The nanobody studied here covered a largely helical surface on an HTH domain-containing protein from Cyanobium usitatum, formed mainly by stretches near the two ends of the target chain. All structures and binding effects described, however plausible, were computed rather than measured.

Target sequence: MDFRKLCSALRLLETQGGDARIADAQIIALLMERGPQTYEQLCSHLALSNSAVSRTVQRLSAINRKGKPGFGLVAVERDPREGRRYLALLSQRGRVFLDGIEAS

Starting nanobody: QVQLQESGGGLVQPGGSLRLSCAASGSDSNFDLMGWYRQAPGKQREQVATIFSTGVTNYADSVKGRFTISRDNAKNTVYLQMNSLKPEDTAVYYCNAKKASTRGGSTDSWGQGTQVTVSS

Residues were numbered sequentially along each chain, not by an antibody scheme. All changes were made in the binder.

## Design 1: Thr102→Ile

Thr102, in CDR3, had no steady contact with the target. Thr102→Ile was predicted to be neutral. Isoleucine found no lasting partner either, although binder Thr54 gained packing against target Gln16. The starting design was retained.

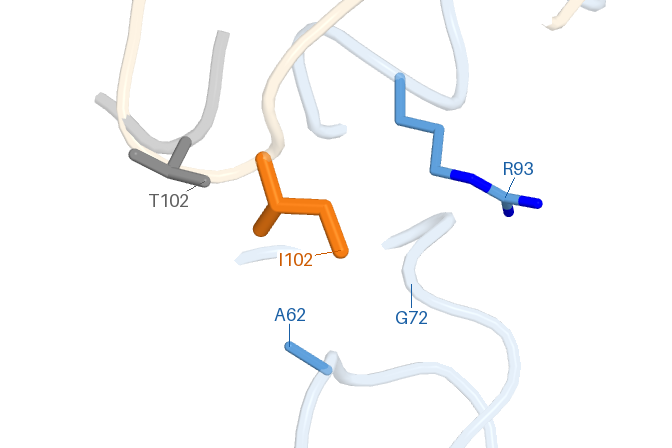
Thr102→Ile with target Ala62, Gly72 and Arg93, showing the old side chain in gray, the new in orange and target residues in blue. Throughout, dashed lines are the polar contacts of just the one model drawn; a bond that most other predictions lack is treated as absent in the text.

## Design 2: Asn58→Ile/Ala100→Ser

Asn58 in CDR2 hydrogen-bonded to the backbone of target Gly100, while Ala100 in CDR3 packed against target Gln92 and Arg93. The modelled variant engaged the target less strongly than the starting design and could not be placed reliably. Losing the hydrogen-bonding amide or making a packing residue polar might each have been responsible.

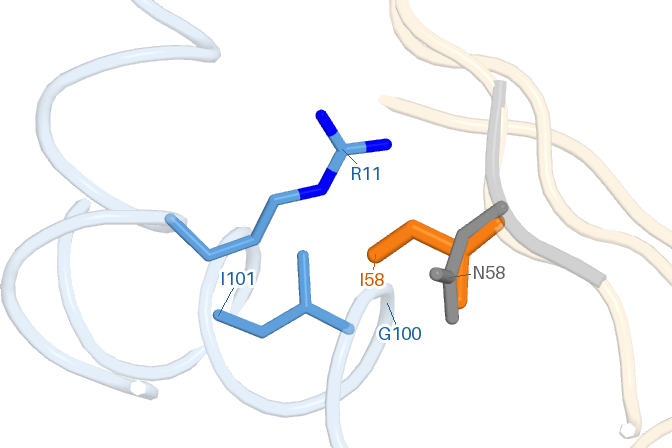
Asn58→Ile laid onto the earlier pose, with target Arg11, Gly100 and Ile101.

## Design 3: Asp32→Trp/Ala100→Asn

Asp32 in CDR1 rested against target Phe97, and Ala100 against target Gln92 and Arg93. When both changes were introduced, predicted binding declined, and no dependable pose emerged. Either larger side chain may have crowded the target helix.

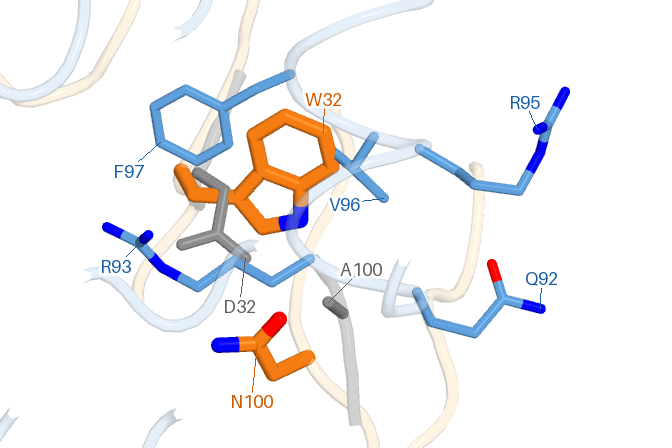
Asp32→Trp/Ala100→Asn laid onto the earlier pose, with target Gln92, Arg93, Arg95, Val96 and Phe97.

## Design 4: Thr54→His

Thr54 in CDR2 packed against target Thr15 and hydrogen-bonded to its backbone. In silico, Thr54→His lowered affinity and left the binding mode uncertain. An imidazole ring probably could not reproduce the short reach of the threonine hydroxyl.

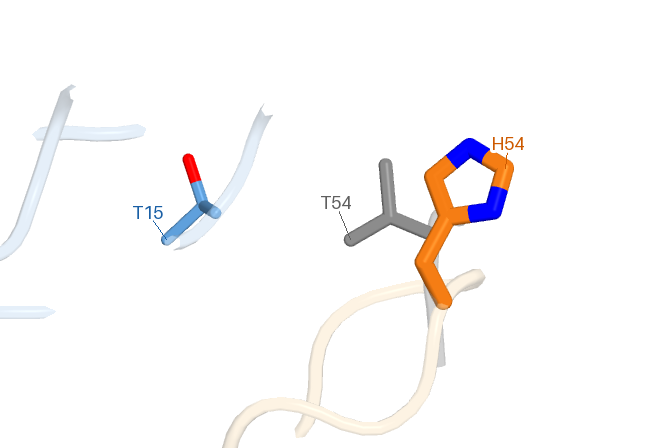
Thr54→His beside target Thr15.

## Design 5: Ala100→Ser

Ala100, which lay against target Gln92 and Arg93, was now changed alone. By the model's reckoning, this variant was a weaker binder, with no trustworthy placement. The site apparently preferred a small nonpolar group, perhaps because a hydroxyl would shed water without gaining a partner. This change alone could therefore have accounted for design 2.

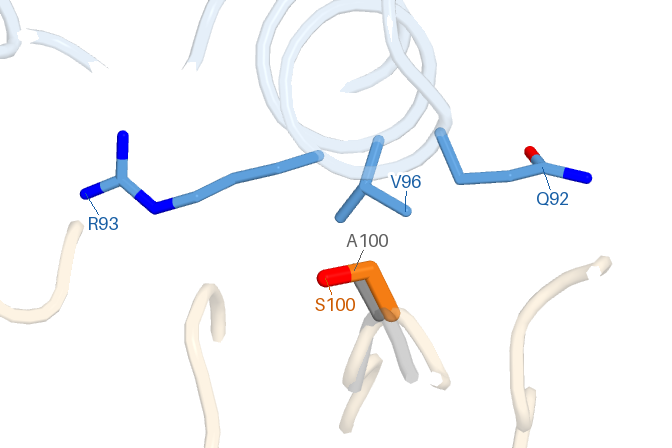
Ala100→Ser with target Gln92, Arg93 and Val96.

## Design 6: Gly105→Met

Gly105 in CDR3 only grazed target Gln92. Per the model, Gly105→Met probably left recognition intact. Methionine made similarly marginal contact, while binder Asn58 gained a hydrogen bond to target Arg11 and binder Ala100 exchanged target Gln92 for Val96. The position seemed to have room for a long side chain, but the change was not kept.

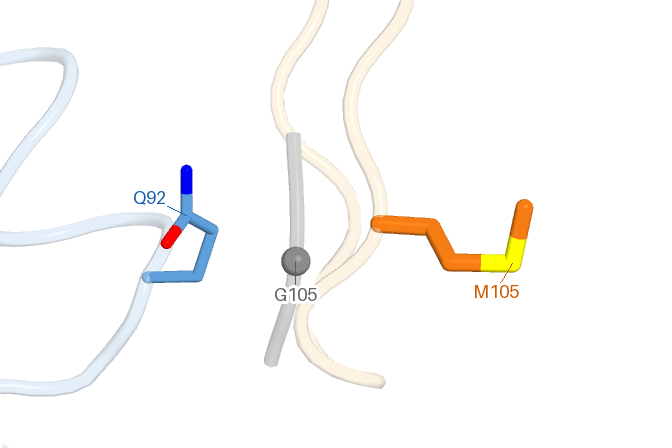
Gly105→Met beside target Gln92.

## Design 7: Asp32→Asn/Ser53→Val

Asp32 packed against target Phe97, which Ser53 in CDR2 merely brushed. The computed result was a setback, without a reliable pose. Either removing the charge or adding a branched side chain could have disturbed the fit around Phe97.

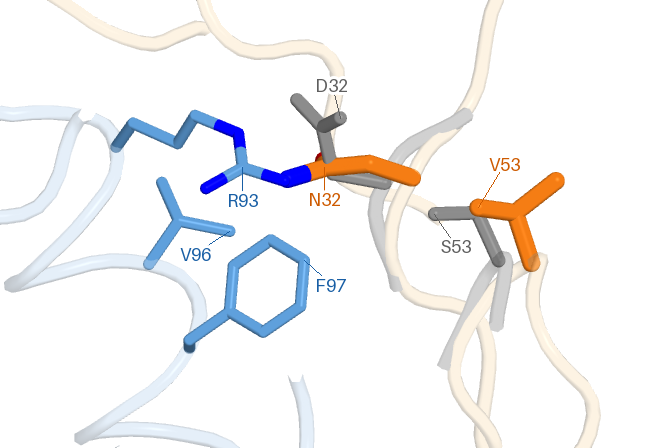
Asp32→Asn/Ser53→Val laid onto the earlier pose, with target Arg93, Val96 and Phe97.

## Design 8: Asn58→Ser/Gly105→Asp

Asn58 bonded to the backbone of target Gly100, and Gly105 skimmed target Gln92. The variant was predicted to engage the target more strongly than the starting design and became the best design so far.

Ser58 lightly touched target Arg11, Gly100 and Ile101, while Asp105 had no stable partner. Binder Val56, Ala100 and Thr102 gained packing against target Glu14, Val96 and Arg93, respectively. Binder Leu33 lost target Gly100, and binder Ala100 lost target Gln92. The smaller serine may have let the interface resettle, although neither change was tested alone.

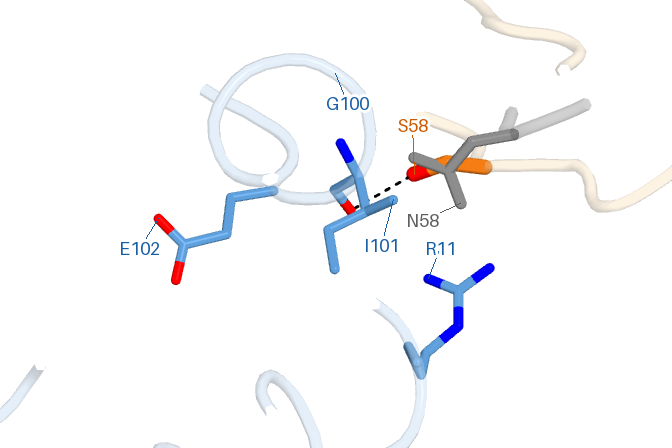
Asn58→Ser with target Arg11, Gly100, Ile101 and Glu102.

## Design 9: Tyr59→His

Tyr59 in CDR2 made no persistent target contact. When Tyr59→His was introduced into the best design so far, predicted binding improved, and the change was carried forward. Histidine only just reached target Ala103, too little to explain the gain.

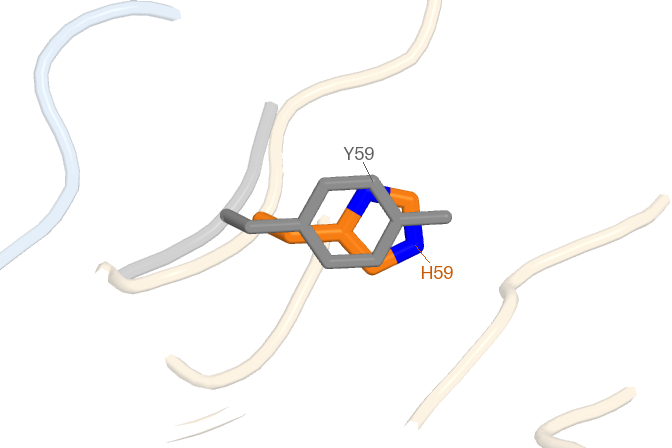
Tyr59→His, with no target residue close enough to be drawn.

## Design 10: Ser101→Asp/Asp105→Leu

In CDR3, Ser101 scarcely touched target Gln92 and Asp105 lacked a steady contact. In silico, the pair raised affinity, and both changes were kept.

Asp101 formed a backbone-to-backbone hydrogen bond with target Arg93, and Leu105 packed against target Val96. Binder framework residue Gln47 also gained a hydrogen bond to the backbone of target Asp99. Leucine plausibly suited the nonpolar valine, while aspartate may have shaped the loop or complemented the nearby positive charge. Their contributions could not be separated.

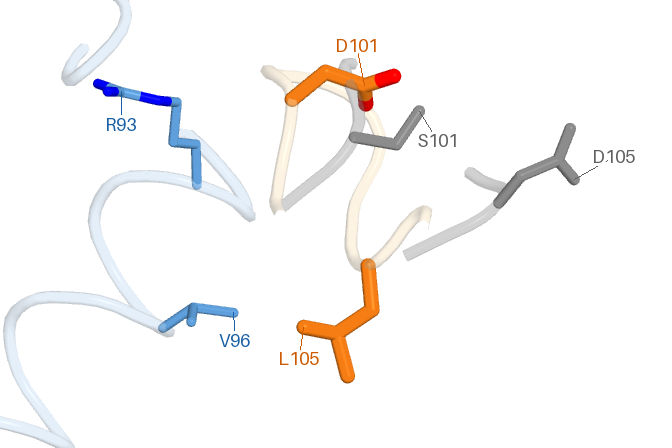
Ser101→Asp/Asp105→Leu with target Arg93 and Val96.

## Design 11: Phe52→Val/Arg103→Asn

Phe52 in CDR2 nestled among target Thr15, Phe97, Gly100 and Ile101, whereas Arg103 in CDR3 only grazed target Gln92. By the model's reckoning, the variant was a far weaker binder than the best design so far and had no credible pose. Loss of the aromatic ring from this mostly nonpolar site was the likelier cause, though it was not isolated.

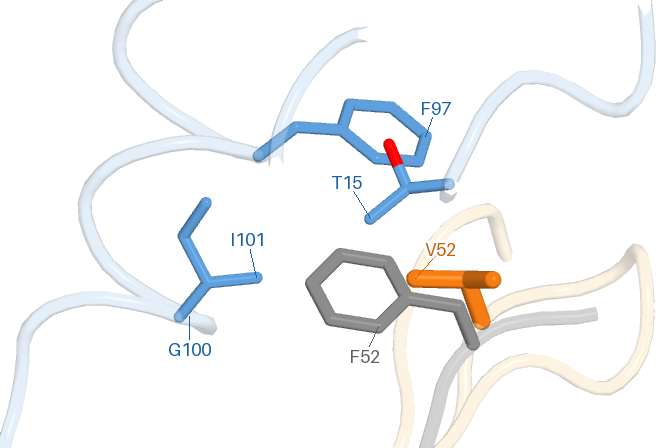
Phe52→Val with target Thr15, Phe97, Gly100 and Ile101.

## Design 12: Arg103→Tyr

Arg103, in marginal contact with target Gln92, was next changed alone. Per the model, Arg103→Tyr probably preserved recognition, and it was not adopted. Tyrosine touched Gln92 just as lightly, and binder Thr102 lost packing against target Ala62. The arginine thus seemed dispensable, which pointed further towards Phe52 in design 11.

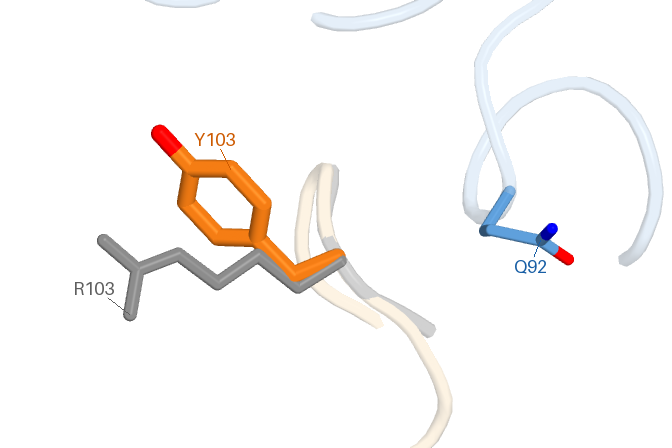
Arg103→Tyr beside target Gln92.

## Design 13: Thr50→Ala/Asp101→Thr

Thr50 in CDR2 hydrogen-bonded to the backbone of target Gly100, and Asp101 paired its backbone with that of target Arg93. The predicted outcome was a severe setback, with no reliable placement. Alanine removed the bonding hydroxyl, and the branched threonine may have reshaped CDR3; either could have mattered.

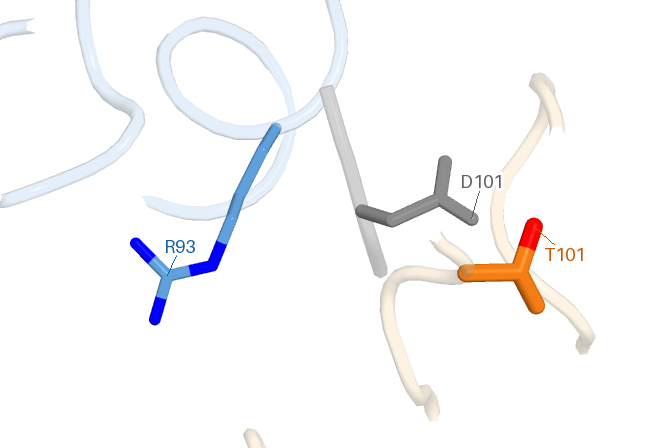
Asp101→Thr laid onto the earlier pose, beside target Arg93.

## Design 14: Ser58→Trp

In the best design so far, Ser58 packed against target Ile101 and hydrogen-bonded to its backbone. The modelled Ser58→Trp variant engaged the target far less strongly, and its position was uncertain. A site that had accommodated asparagine and serine was probably too tight for an indole.

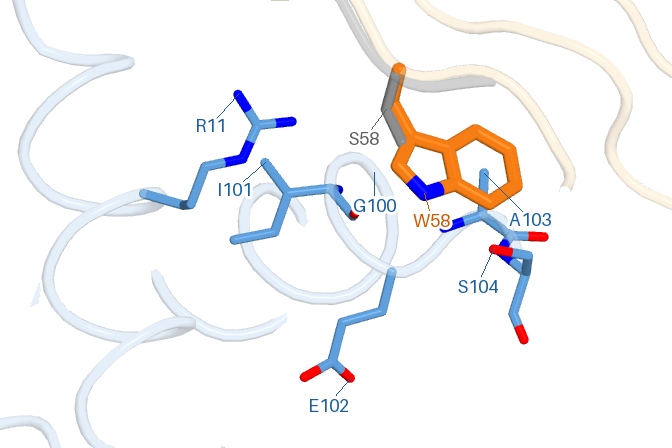
Ser58→Trp laid onto the earlier pose, with target Arg11, Gly100, Ile101, Glu102, Ala103 and Ser104.

## Design 15: Thr57→Pro/Asp101→Tyr

Thr57 in CDR2 and Asp101 used their backbones to hydrogen-bond with target Arg11 and Arg93, respectively. With both changes introduced, predicted binding declined sharply and no convincing pose was found. Proline, which restricts the backbone and lacks an amide hydrogen, may have distorted CDR2, or tyrosine may have been too bulky beside Arg93.

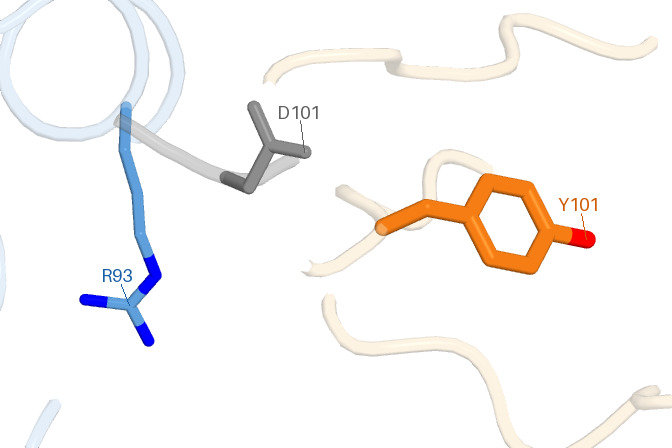
Asp101→Tyr laid onto the earlier pose, beside target Arg93.

## Design 16: Asp108→Glu

Asp108 in CDR3 had no lasting target contact. In silico, Asp108→Glu raised affinity and was kept. Glutamate made no steady contact either, leaving the gain unexplained.

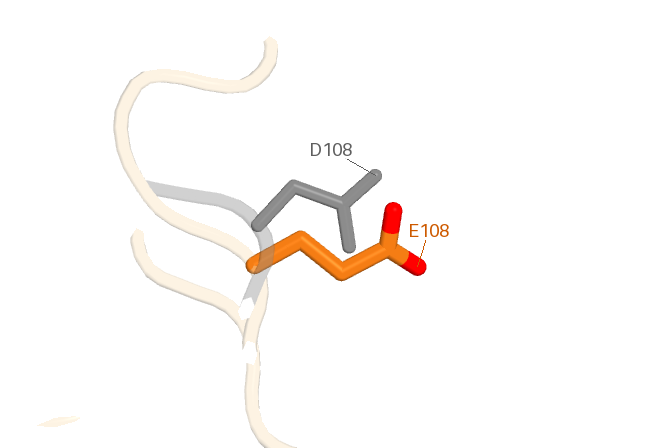
Asp108→Glu, with no target residue near enough to be drawn.

## The resulting binder

Design 16 was the best overall, carrying Asn58→Ser/Tyr59→His/Ser101→Asp/Gly105→Leu/Asp108→Glu. Its predicted binding was far better than that of the starting design, although the interface was modelled with only moderate confidence.

Final sequence: QVQLQESGGGLVQPGGSLRLSCAASGSDSNFDLMGWYRQAPGKQREQVATIFSTGVTSHADSVKGRFTISRDNAKNTVYLQMNSLKPEDTAVYYCNAKKADTRGLSTESWGQGTQVTVSS

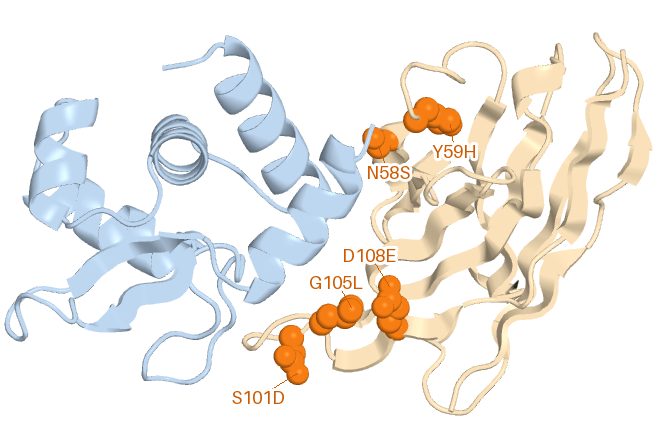
The whole final complex, with the target pale blue, the binder pale orange and side chains differing from the start as orange spheres.

## What the target required

The predictions favored an interface centred on CDR2, with an aromatic residue at binder position 52 among target Thr15, Phe97, Gly100 and Ile101. Around it, small hydroxyl-bearing residues bonded to the target backbone: Thr50 to Gly100, Thr54 to Thr15, and Ser58 to Ile101. Binder Val56 covered target Glu14 and Thr15, the backbone of binder Thr57 held target Arg11, and binder Gln47 finished bonded to the backbone of target Gly100.

In CDR3, the predictions favored a small nonpolar residue at position 100, against target Arg93 and Val96, and the combination of Asp101 with Leu105. Binder His59 and Glu108 helped for unclear reasons, while positions 102 and 103 each tolerated a substitution.

The clearest changes to avoid were bulky rings at binder positions 54 and 58 and a polar group at 100. Replacing binder Asp32, Thr50, Phe52, Ser53, Thr57 or Asp101 was also disfavored, though that evidence came only from paired changes.